Designing a helical minibinder against a WXG100 protein

A tryptophan in a loop between two helices is the most distinctive residue of this site. It belongs to the tryptophan-X-glycine motif that names the family of the target, a WXG100 type VII secretion target protein from Actinocrinis sp. The structures and binding effects described here were all computed, and none was measured.

Target sequence: MTDYSKMDHQELYDYVQSGDPNAMNHTSQAWATHAAAIQDATHGLQTNLTAIQSQWRGAAADAYFQQSQDVAQKMQTHADDANATSTAVGNTASALSWARGNMPQPPSWLEQETAKIDSNFATSAIGFVLGGPGVNVASELAKRDVSEKHQQAISTMTQLASAYTAAQQQLPS

Starting binder, 66 residues: MAKIFEELRKAYEEAVKKLNNELSESSDTIKRQLFKDFILVEAVFEYTEKLDEETLKRFRKLFGLA

Co-folded model of the target and the binder:
């Protein structure tokens, strides 16, 4: 598992914003449609087997019927797996959509530079003359905001990665 | 999934081979029906592979894992 605490805020933001939850929902819907198509194909195969059994007998027919019935049973499992895949992809799409809304924008260059103002300078007589009494307050608020948003970005990405891992565990092998 | 299709393919090919040795009207009808079954199953598995590849691309792009 990637250690997201070692990534800067811009990297985390870019990863999340590069994702496309609408495309993932489209893939989820394609899996659901495919699951229905598999079920229809399974039903059609079973109907066709019944119809052929009235018209065709012999060792070759018996071998085909046995194999085709086995295939139909496995196709039903395949349809269930496709539905499970649809759900897993849809859950990941929802998690990505949440993460894109919960990922804070990286701080502006100005805020980052304000956060870097040394506390010793900000409380010094020279700092007071150049920036007035608010320089220390502005620097401390910027440090807090930059840190809190970076922690939120890390937490957001960690939660998205957890949702992805959960979805992978639900996917059929 | 490829194994399921391969098993049906073998049974289909053997059935068609034996039906070709029989000269009757019902043999052609049966062969057409077997072919419909085979194509339907083949399409299901081919599309599954396509969807698997698209799904993996979506996940790899999102998480950028090498």
């Amino acid at each position: 598992m990637t250690d997201y605490s070692k990534m800067d805020h811009q990297e985390l933001y870019d990863y999340v914003q590069s994702g496309d939850p609408n495309a993932m929902n489209h893939t989820s819907q394609a899996w659901a449609t495919h699951a229905a198509a598999i079920q229809d194909a399974t039903h059609g195969l079973q109907t066709n087997l019944t119809a052929i059994q009235s018209q065709w007998r012999g060792a070759a027919a018996d071998a085909y019927f046995q194999q085709s019935q086995d295939v139909a049973q496995k196709m039903q499992t395949h349809a269930d797996d496709a539905n499970a895949t649809s759900t897993a992809v849809g859950n990941t799409a929802s998690a990505l959509s949440w993460a894109r809304g919960n990922m804070p924008q990286p701080p502006s260059w100005l805020e980052q530079e304000t956060a870097k103002i040394d506390s010793n300078f900000a409380t010094s007589a020279i700092g007071f003359v150049l920036g007035g009494p608010g320089v220390n307050v502005a620097s401390e608020l910027a440090k807090r905001d930059v840190s809190e948003k970076h922690q939120q970005a890390i937490s957001t990405m960690t939660q998205l990665a957890s949702a992805y891992t959960a979805a992978q565990q639900q996917l059929p092998s | 999934m490829a194994k399921i299709f391969e098993e049906l393919r073998k049974a289909y090919e053997e059935a068609v081979k034996k039906l070709n040795n029989e000269l009757s009207e019902s043999s052609d009808t049966i062969k057409r029906q077997l072919f419909k079954d085979f194509i339907l199953v083949e399409a299901v598995f081919e599309y599954t592979e396509k969807l698997d590849e698209e799904t993996l691309k979506r996940f790899r792009k999102l998480f950028g894992l090498a």

In the starting model, the binder's first helix ran from target V71 and K74 past Y64 to that tryptophan, W56. Its second helix stretched from target W56 past H34, H78 and W31 to Y164. Each round mutated the best design so far and was compared with it.

Round 1 tried L19R, which gave a far poorer predicted binder. The leucine, in the binder's first helix, had rested against target W56, and with arginine no reliable complex could be modelled. A long, charged side chain probably suited this aromatic surface badly.

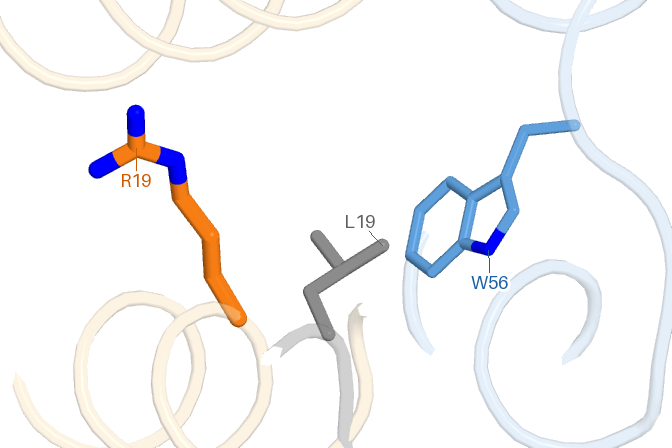
L19R laid onto the earlier pose beside target W56, with the old side chain gray, the new one orange and target residues blue. Here and below, any dashes link polar atoms that lie close in one sampled model; the text follows the consensus of the predictions, so the two can differ.

In round 2, I30L made the modelled interaction weaker. Isoleucine in the second helix had touched target Q55 and W56. Leucine kept W56 but traded Q55 for I52, and binder L34 lost its own contact with W56. The two side chains are the same size, so the position of the branch seemed to matter.

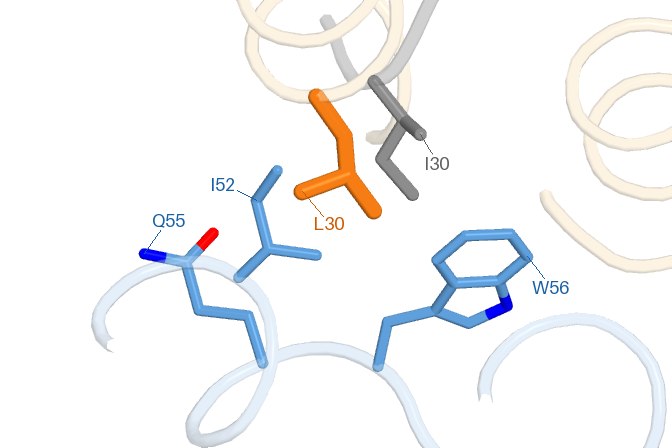
I30L with target I52, Q55 and W56.

With L34N in round 3, predicted affinity fell sharply. Leucine had packed against target W56 and Y64, whereas the variant had no dependable pose. A polar amide was likely a poor substitute between two aromatic rings.

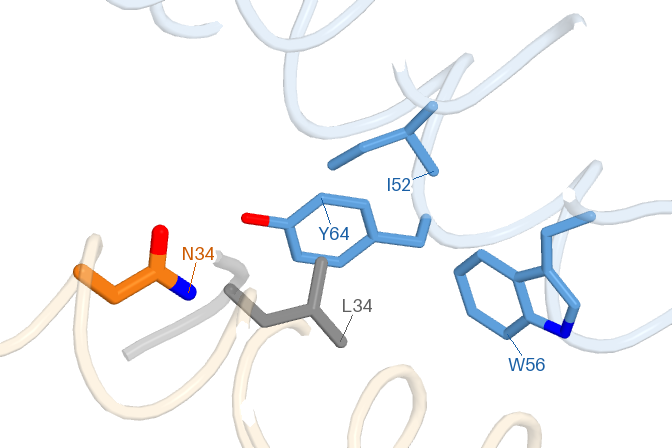
L34N laid onto the earlier pose, with target I52, W56 and Y64.

Round 4 combined A11S+T48D and was predicted to be very harmful. Binder A11 had lain against target Y64 and Q67, while T48 had packed on target W31 and H78 and hydrogen-bonded to H34 and H78. No convincing pose remained. Burying a carboxylate among rings could be costly, but the serine's share could not be separated out.

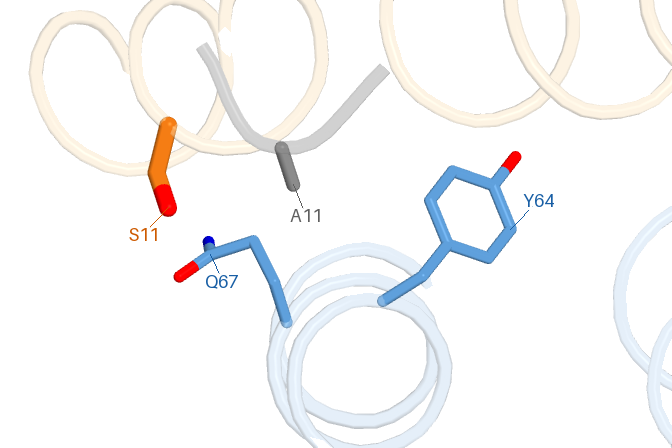
A11S laid onto the earlier pose, with target Y64 and Q67.

Round 5 tested L34W, which was far inferior by the score. The leucine's contacts with target W56 and Y64 gave way to an uncertain placement of the binder. Since both asparagine and tryptophan had fared badly, this position appeared to need a nonpolar side chain of limited size.

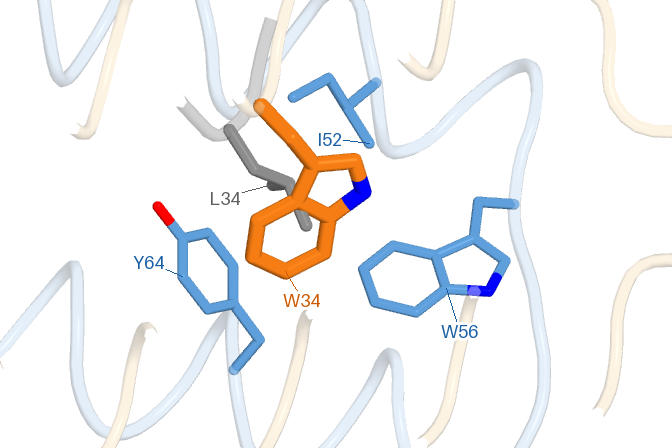
L34W laid onto the earlier pose, with target I52, W56 and Y64.

In round 6, D37N+L62M produced a better predicted binder. At binder position 37, asparagine kept the aspartate's packing on target L45 and its hydrogen bond to N48, and added a hydrogen bond to Y64. An amide can donate as well as accept such bonds, and costs less to bury than a charge. Binder L62 had only grazed target Y15, M24 and L96, whereas methionine packed on Y164, and binder F59 gained target Q168. Either mutation could have helped, and both were carried forward.

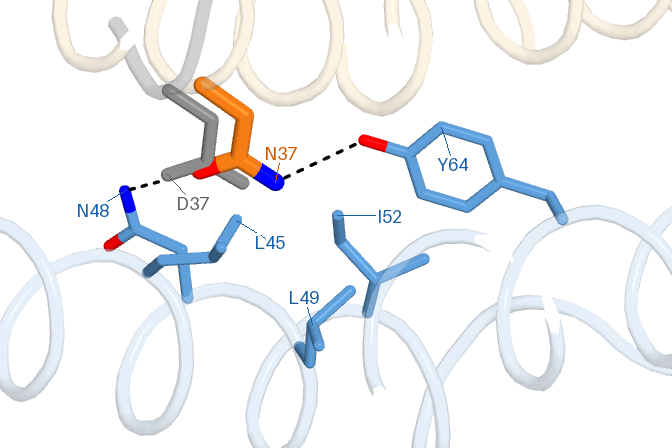
D37N with target L45, N48, L49, I52 and Y64.

Round 7 introduced M1Y+Y12L, and the modelled interaction got much weaker. The binder's first residue lay on target H78 before and after, and position 12 only brushed target Y64 in either form. The contacts did not explain the loss.

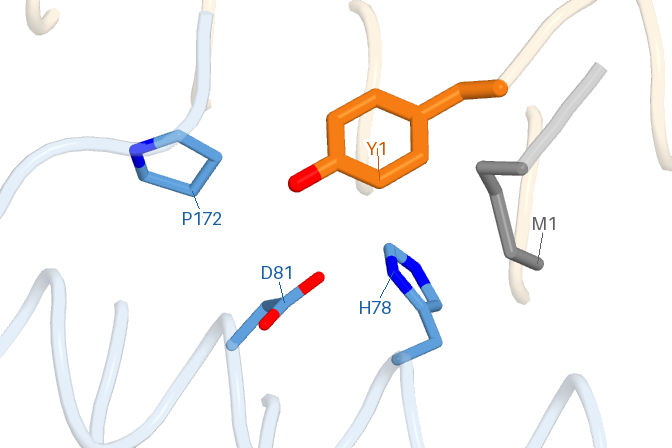
M1Y with target H78, D81 and P172.

L19I+V44Y, in round 8, made a much poorer predicted binder. Binder L19 had touched target W56, and V44, midway along the second helix, had touched target I38. The variant could not be placed with confidence. Tyrosine may have been too bulky for the valine's space, although this round alone could not assign blame.

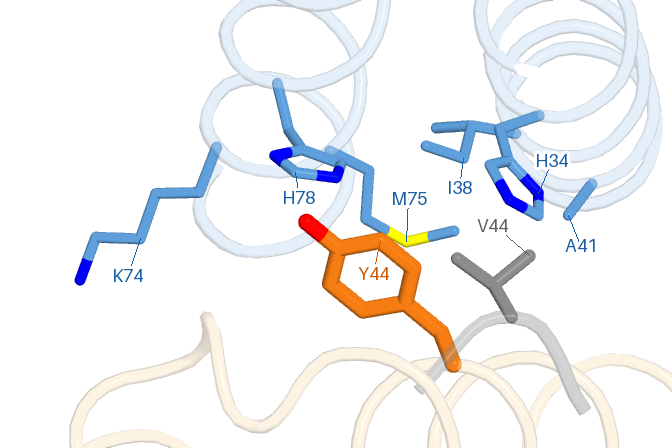
V44Y with target H34, I38, A41, K74, M75 and H78.

Predicted affinity fell with I4W+L19I in round 9. Binder I4 had packed on target V71 and K74, but tryptophan kept only K74, and binder F59 lost target Q168. Isoleucine at 19 still reached target W56. That L19I could retain a pose suggested that V44Y had been the more disruptive mutation in round 8.

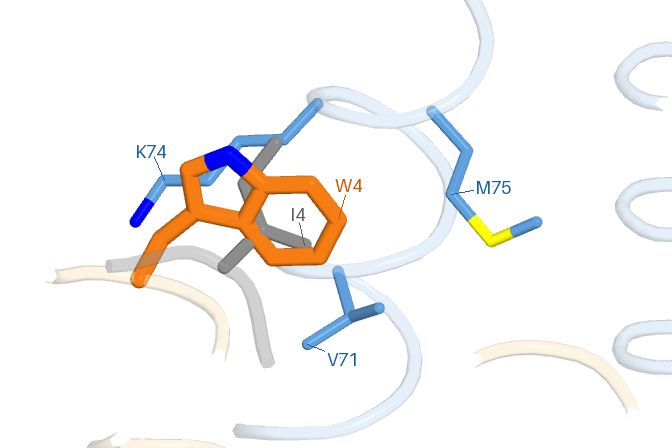
I4W with target V71, K74 and M75.

Round 10 paired Q33L+L51W, which was predicted to be strongly harmful. Binder Q33 had touched target I52, and L51 had nestled against target A30, W31 and H34. No trustworthy pose emerged. Crowding by the large indole was plausible, though it was not tested alone.

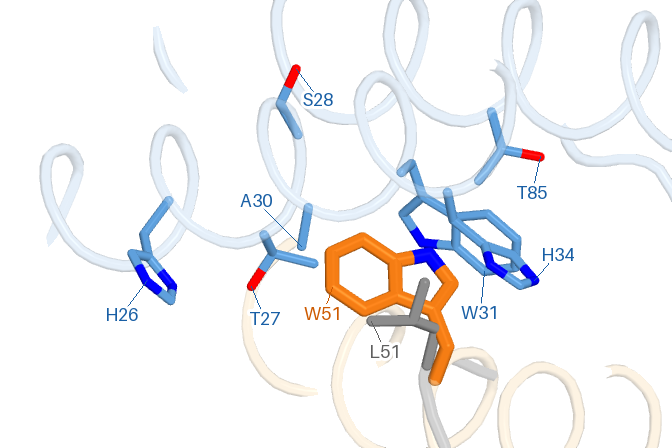
L51W laid onto the earlier pose, with target residues including A30, W31 and H34.

In round 11, T48L was much inferior by the score. Threonine had combined packing on target W31 and H78 with hydrogen bonds to H34 and H78, and with leucine the binder had no well-defined position. Leucine is larger and has no hydroxyl, so the two histidines probably favored a small polar partner.

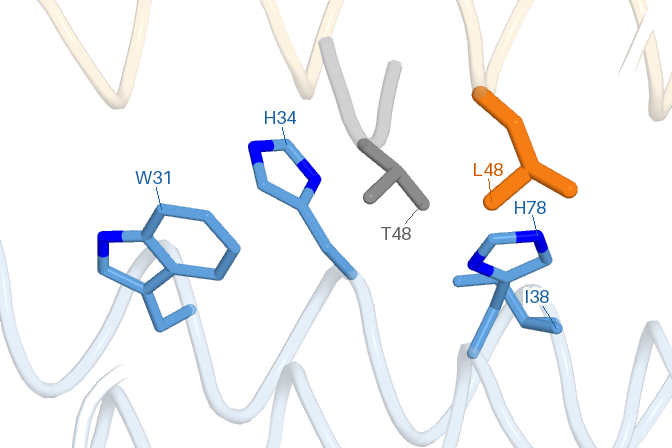
T48L with target W31, H34, I38 and H78.

The modelled interaction weakened greatly with Y12E+L19F in round 12. Position 12 still only skimmed target Y64, but phenylalanine at 19 lost the leucine's contact with target W56 and found no stable replacement. Binder R58 gained contacts with target M24 and T27, while F59 lost target T92. Leaving W56 may have been costly, but so may replacing binder Y12, which had also changed in round 7.

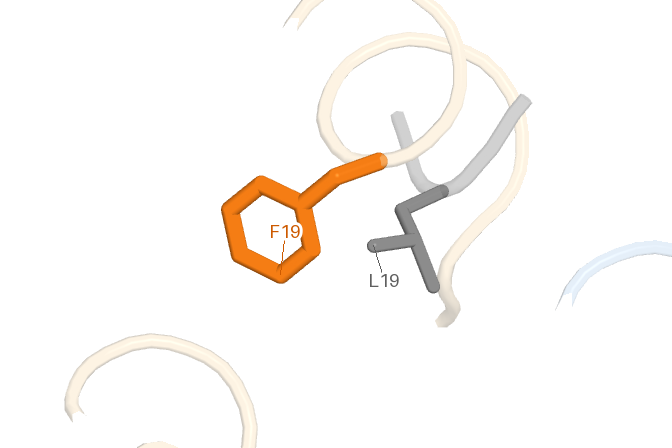
L19F with the old binder laid onto the new pose, and no target residue near enough to draw.

Round 13 brought L34A+F63M and a steep fall in predicted affinity. Alanine at 34 kept target Y64 but no longer reached W56. Near the binder's C-terminus, F63 had packed on target A161 and Y164, while methionine touched Y164 and Q168. The first helix also rearranged its contacts, losing the salt bridge from binder E7 to target K74. Reduced nonpolar packing at either mutated site could have contributed.

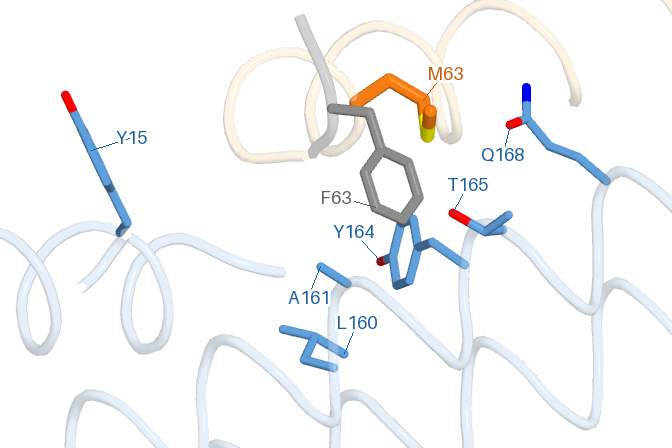
F63M with target residues including A161, Y164 and Q168.

In round 14, D52I made the modelled interaction stronger. The binder's aspartate had lain against target W31, and isoleucine kept that contact while adding P172. Binder V41, T48 and T55 gained target V71, P172 and T27 respectively, though F59 lost T92. A hydrocarbon side chain presumably suited the tryptophan and proline rings better than a carboxylate. The mutation joined the best design so far.

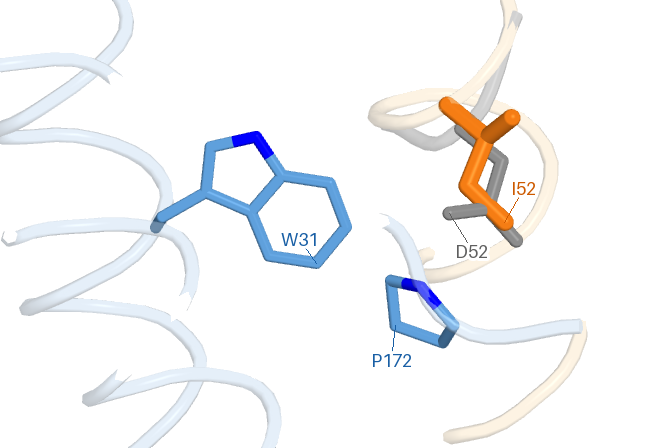
D52I with target W31 and P172.

Round 15 tried Y47L+T48L, a far poorer predicted binder. Binder Y47 had packed on target H34, but leucine there made no lasting contact. Leucine at 48 touched target W31 and H34, giving up the packing on H78 and P172 and both histidine hydrogen bonds. This agreed with round 11 on the likely value of the threonine.

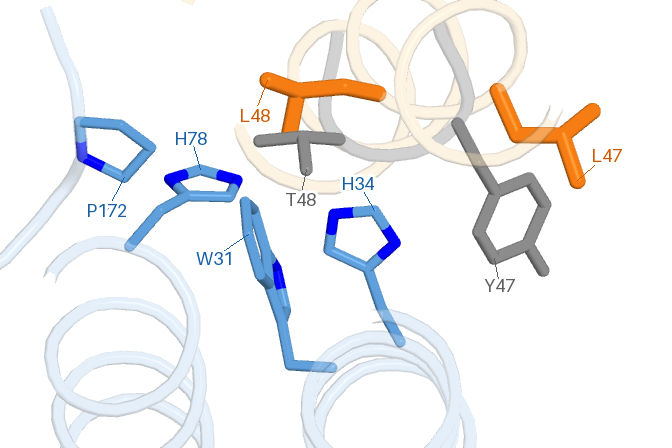
Y47L+T48L with target W31, H34, H78 and P172.

A2F+Q33L, in round 16, was predicted to be helpful. Alanine in the binder's N-terminal loop had made no consistent contact, whereas phenylalanine reached target P172 and S173. Leucine at 33 kept the glutamine's contact with target I52 and added A51. Binder A11 gained target Y64, while L34 lost W56 and V41 lost V71. Both mutations plausibly added nonpolar packing, and both were kept without either earning sole credit. Their success also pointed to L51W as the likelier problem in round 10.

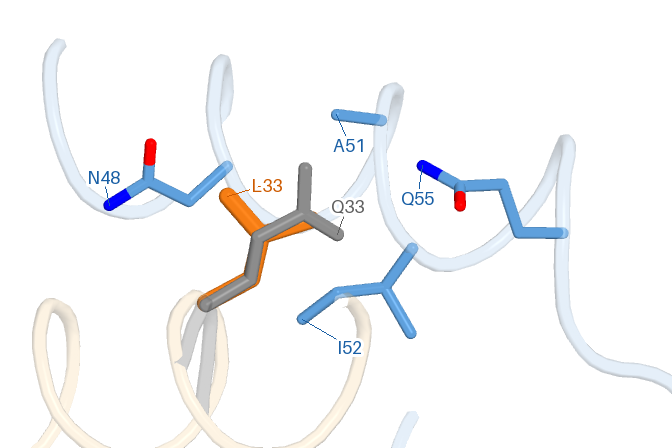
Q33L with target N48, A51, I52 and Q55.

Round 17 tested I4A, and predicted affinity fell. Isoleucine had covered target V71 and K74, while alanine touched T77 instead. Binder K3 gained a backbone hydrogen bond to target S173, but F2 stopped packing there and E7 lost its salt bridge to target K74. Together with round 9, this suggested that a medium-sized side chain held the first helix in place best.

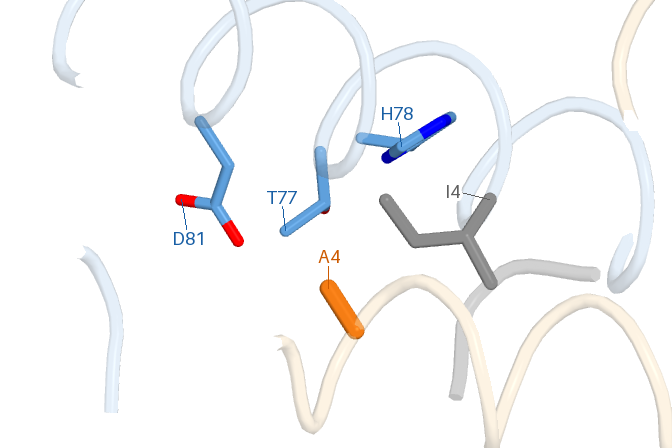
I4A with the old binder laid onto the new pose, showing target T77, H78 and D81.

In round 18, L34A+Y47T was inferior by the score. Leucine at 34 had packed on target Y64, but alanine merely grazed target I52. Threonine at 47 preserved the tyrosine's contact with target H34. The salt bridge from binder E7 to target K74 disappeared, as it had with L34A in round 13. An underfilled position 34 was a reasonable explanation, although Y47T may have contributed.

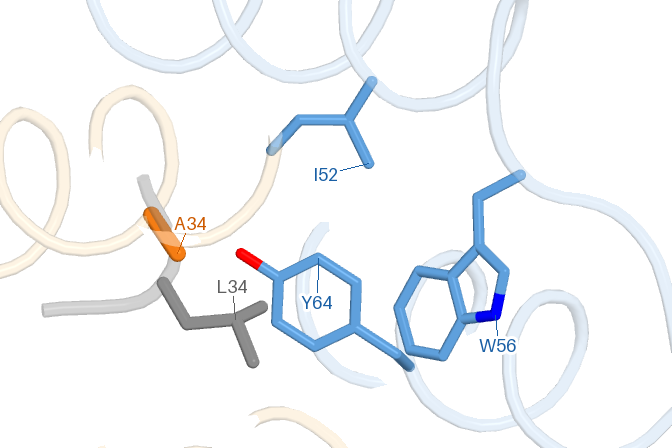
L34A with target I52, W56 and Y64.

The best design overall came from round 16 and carried A2F+Q33L+D37N+D52I+L62M. It was a far better predicted binder than the start, with a confidently modelled interface.

Final binder: MFKIFEELRKAYEEAVKKLNNELSESSDTIKRLLFKNFILVEAVFEYTEKLIEETLKRFRKMFGLA

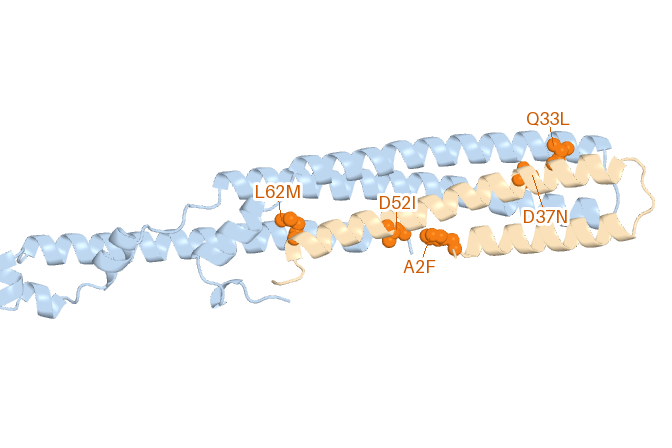
The final complex, with the target pale blue, the binder pale orange and the side chains that differ from the start as orange spheres.

Overall, the predictions favored medium-sized aliphatic side chains around target W56 and Y64, namely binder L19, I30 and L34, and likewise I4 against target V71 and K74. Around target W31, H34 and H78, they favored the small hydrogen-bonding T48, flanked by binder V44, Y47 and L51, with a nonpolar I52 reaching target P172. Binder F59 and F63 covered the region around target Y164. Further predicted gains came in pairs: a neutral amide at 37 with methionine at 62, and phenylalanine at 2 with leucine at 33.

The predictions argued against charge at binder position 19, a polar or much larger residue at 34, and leucine at 30 or 48, as well as alanine at 4. Less directly, through paired mutations, they discouraged large rings at 4, 19, 44 and 51, alanine at 34, aspartate at 48, and replacement of binder Y12.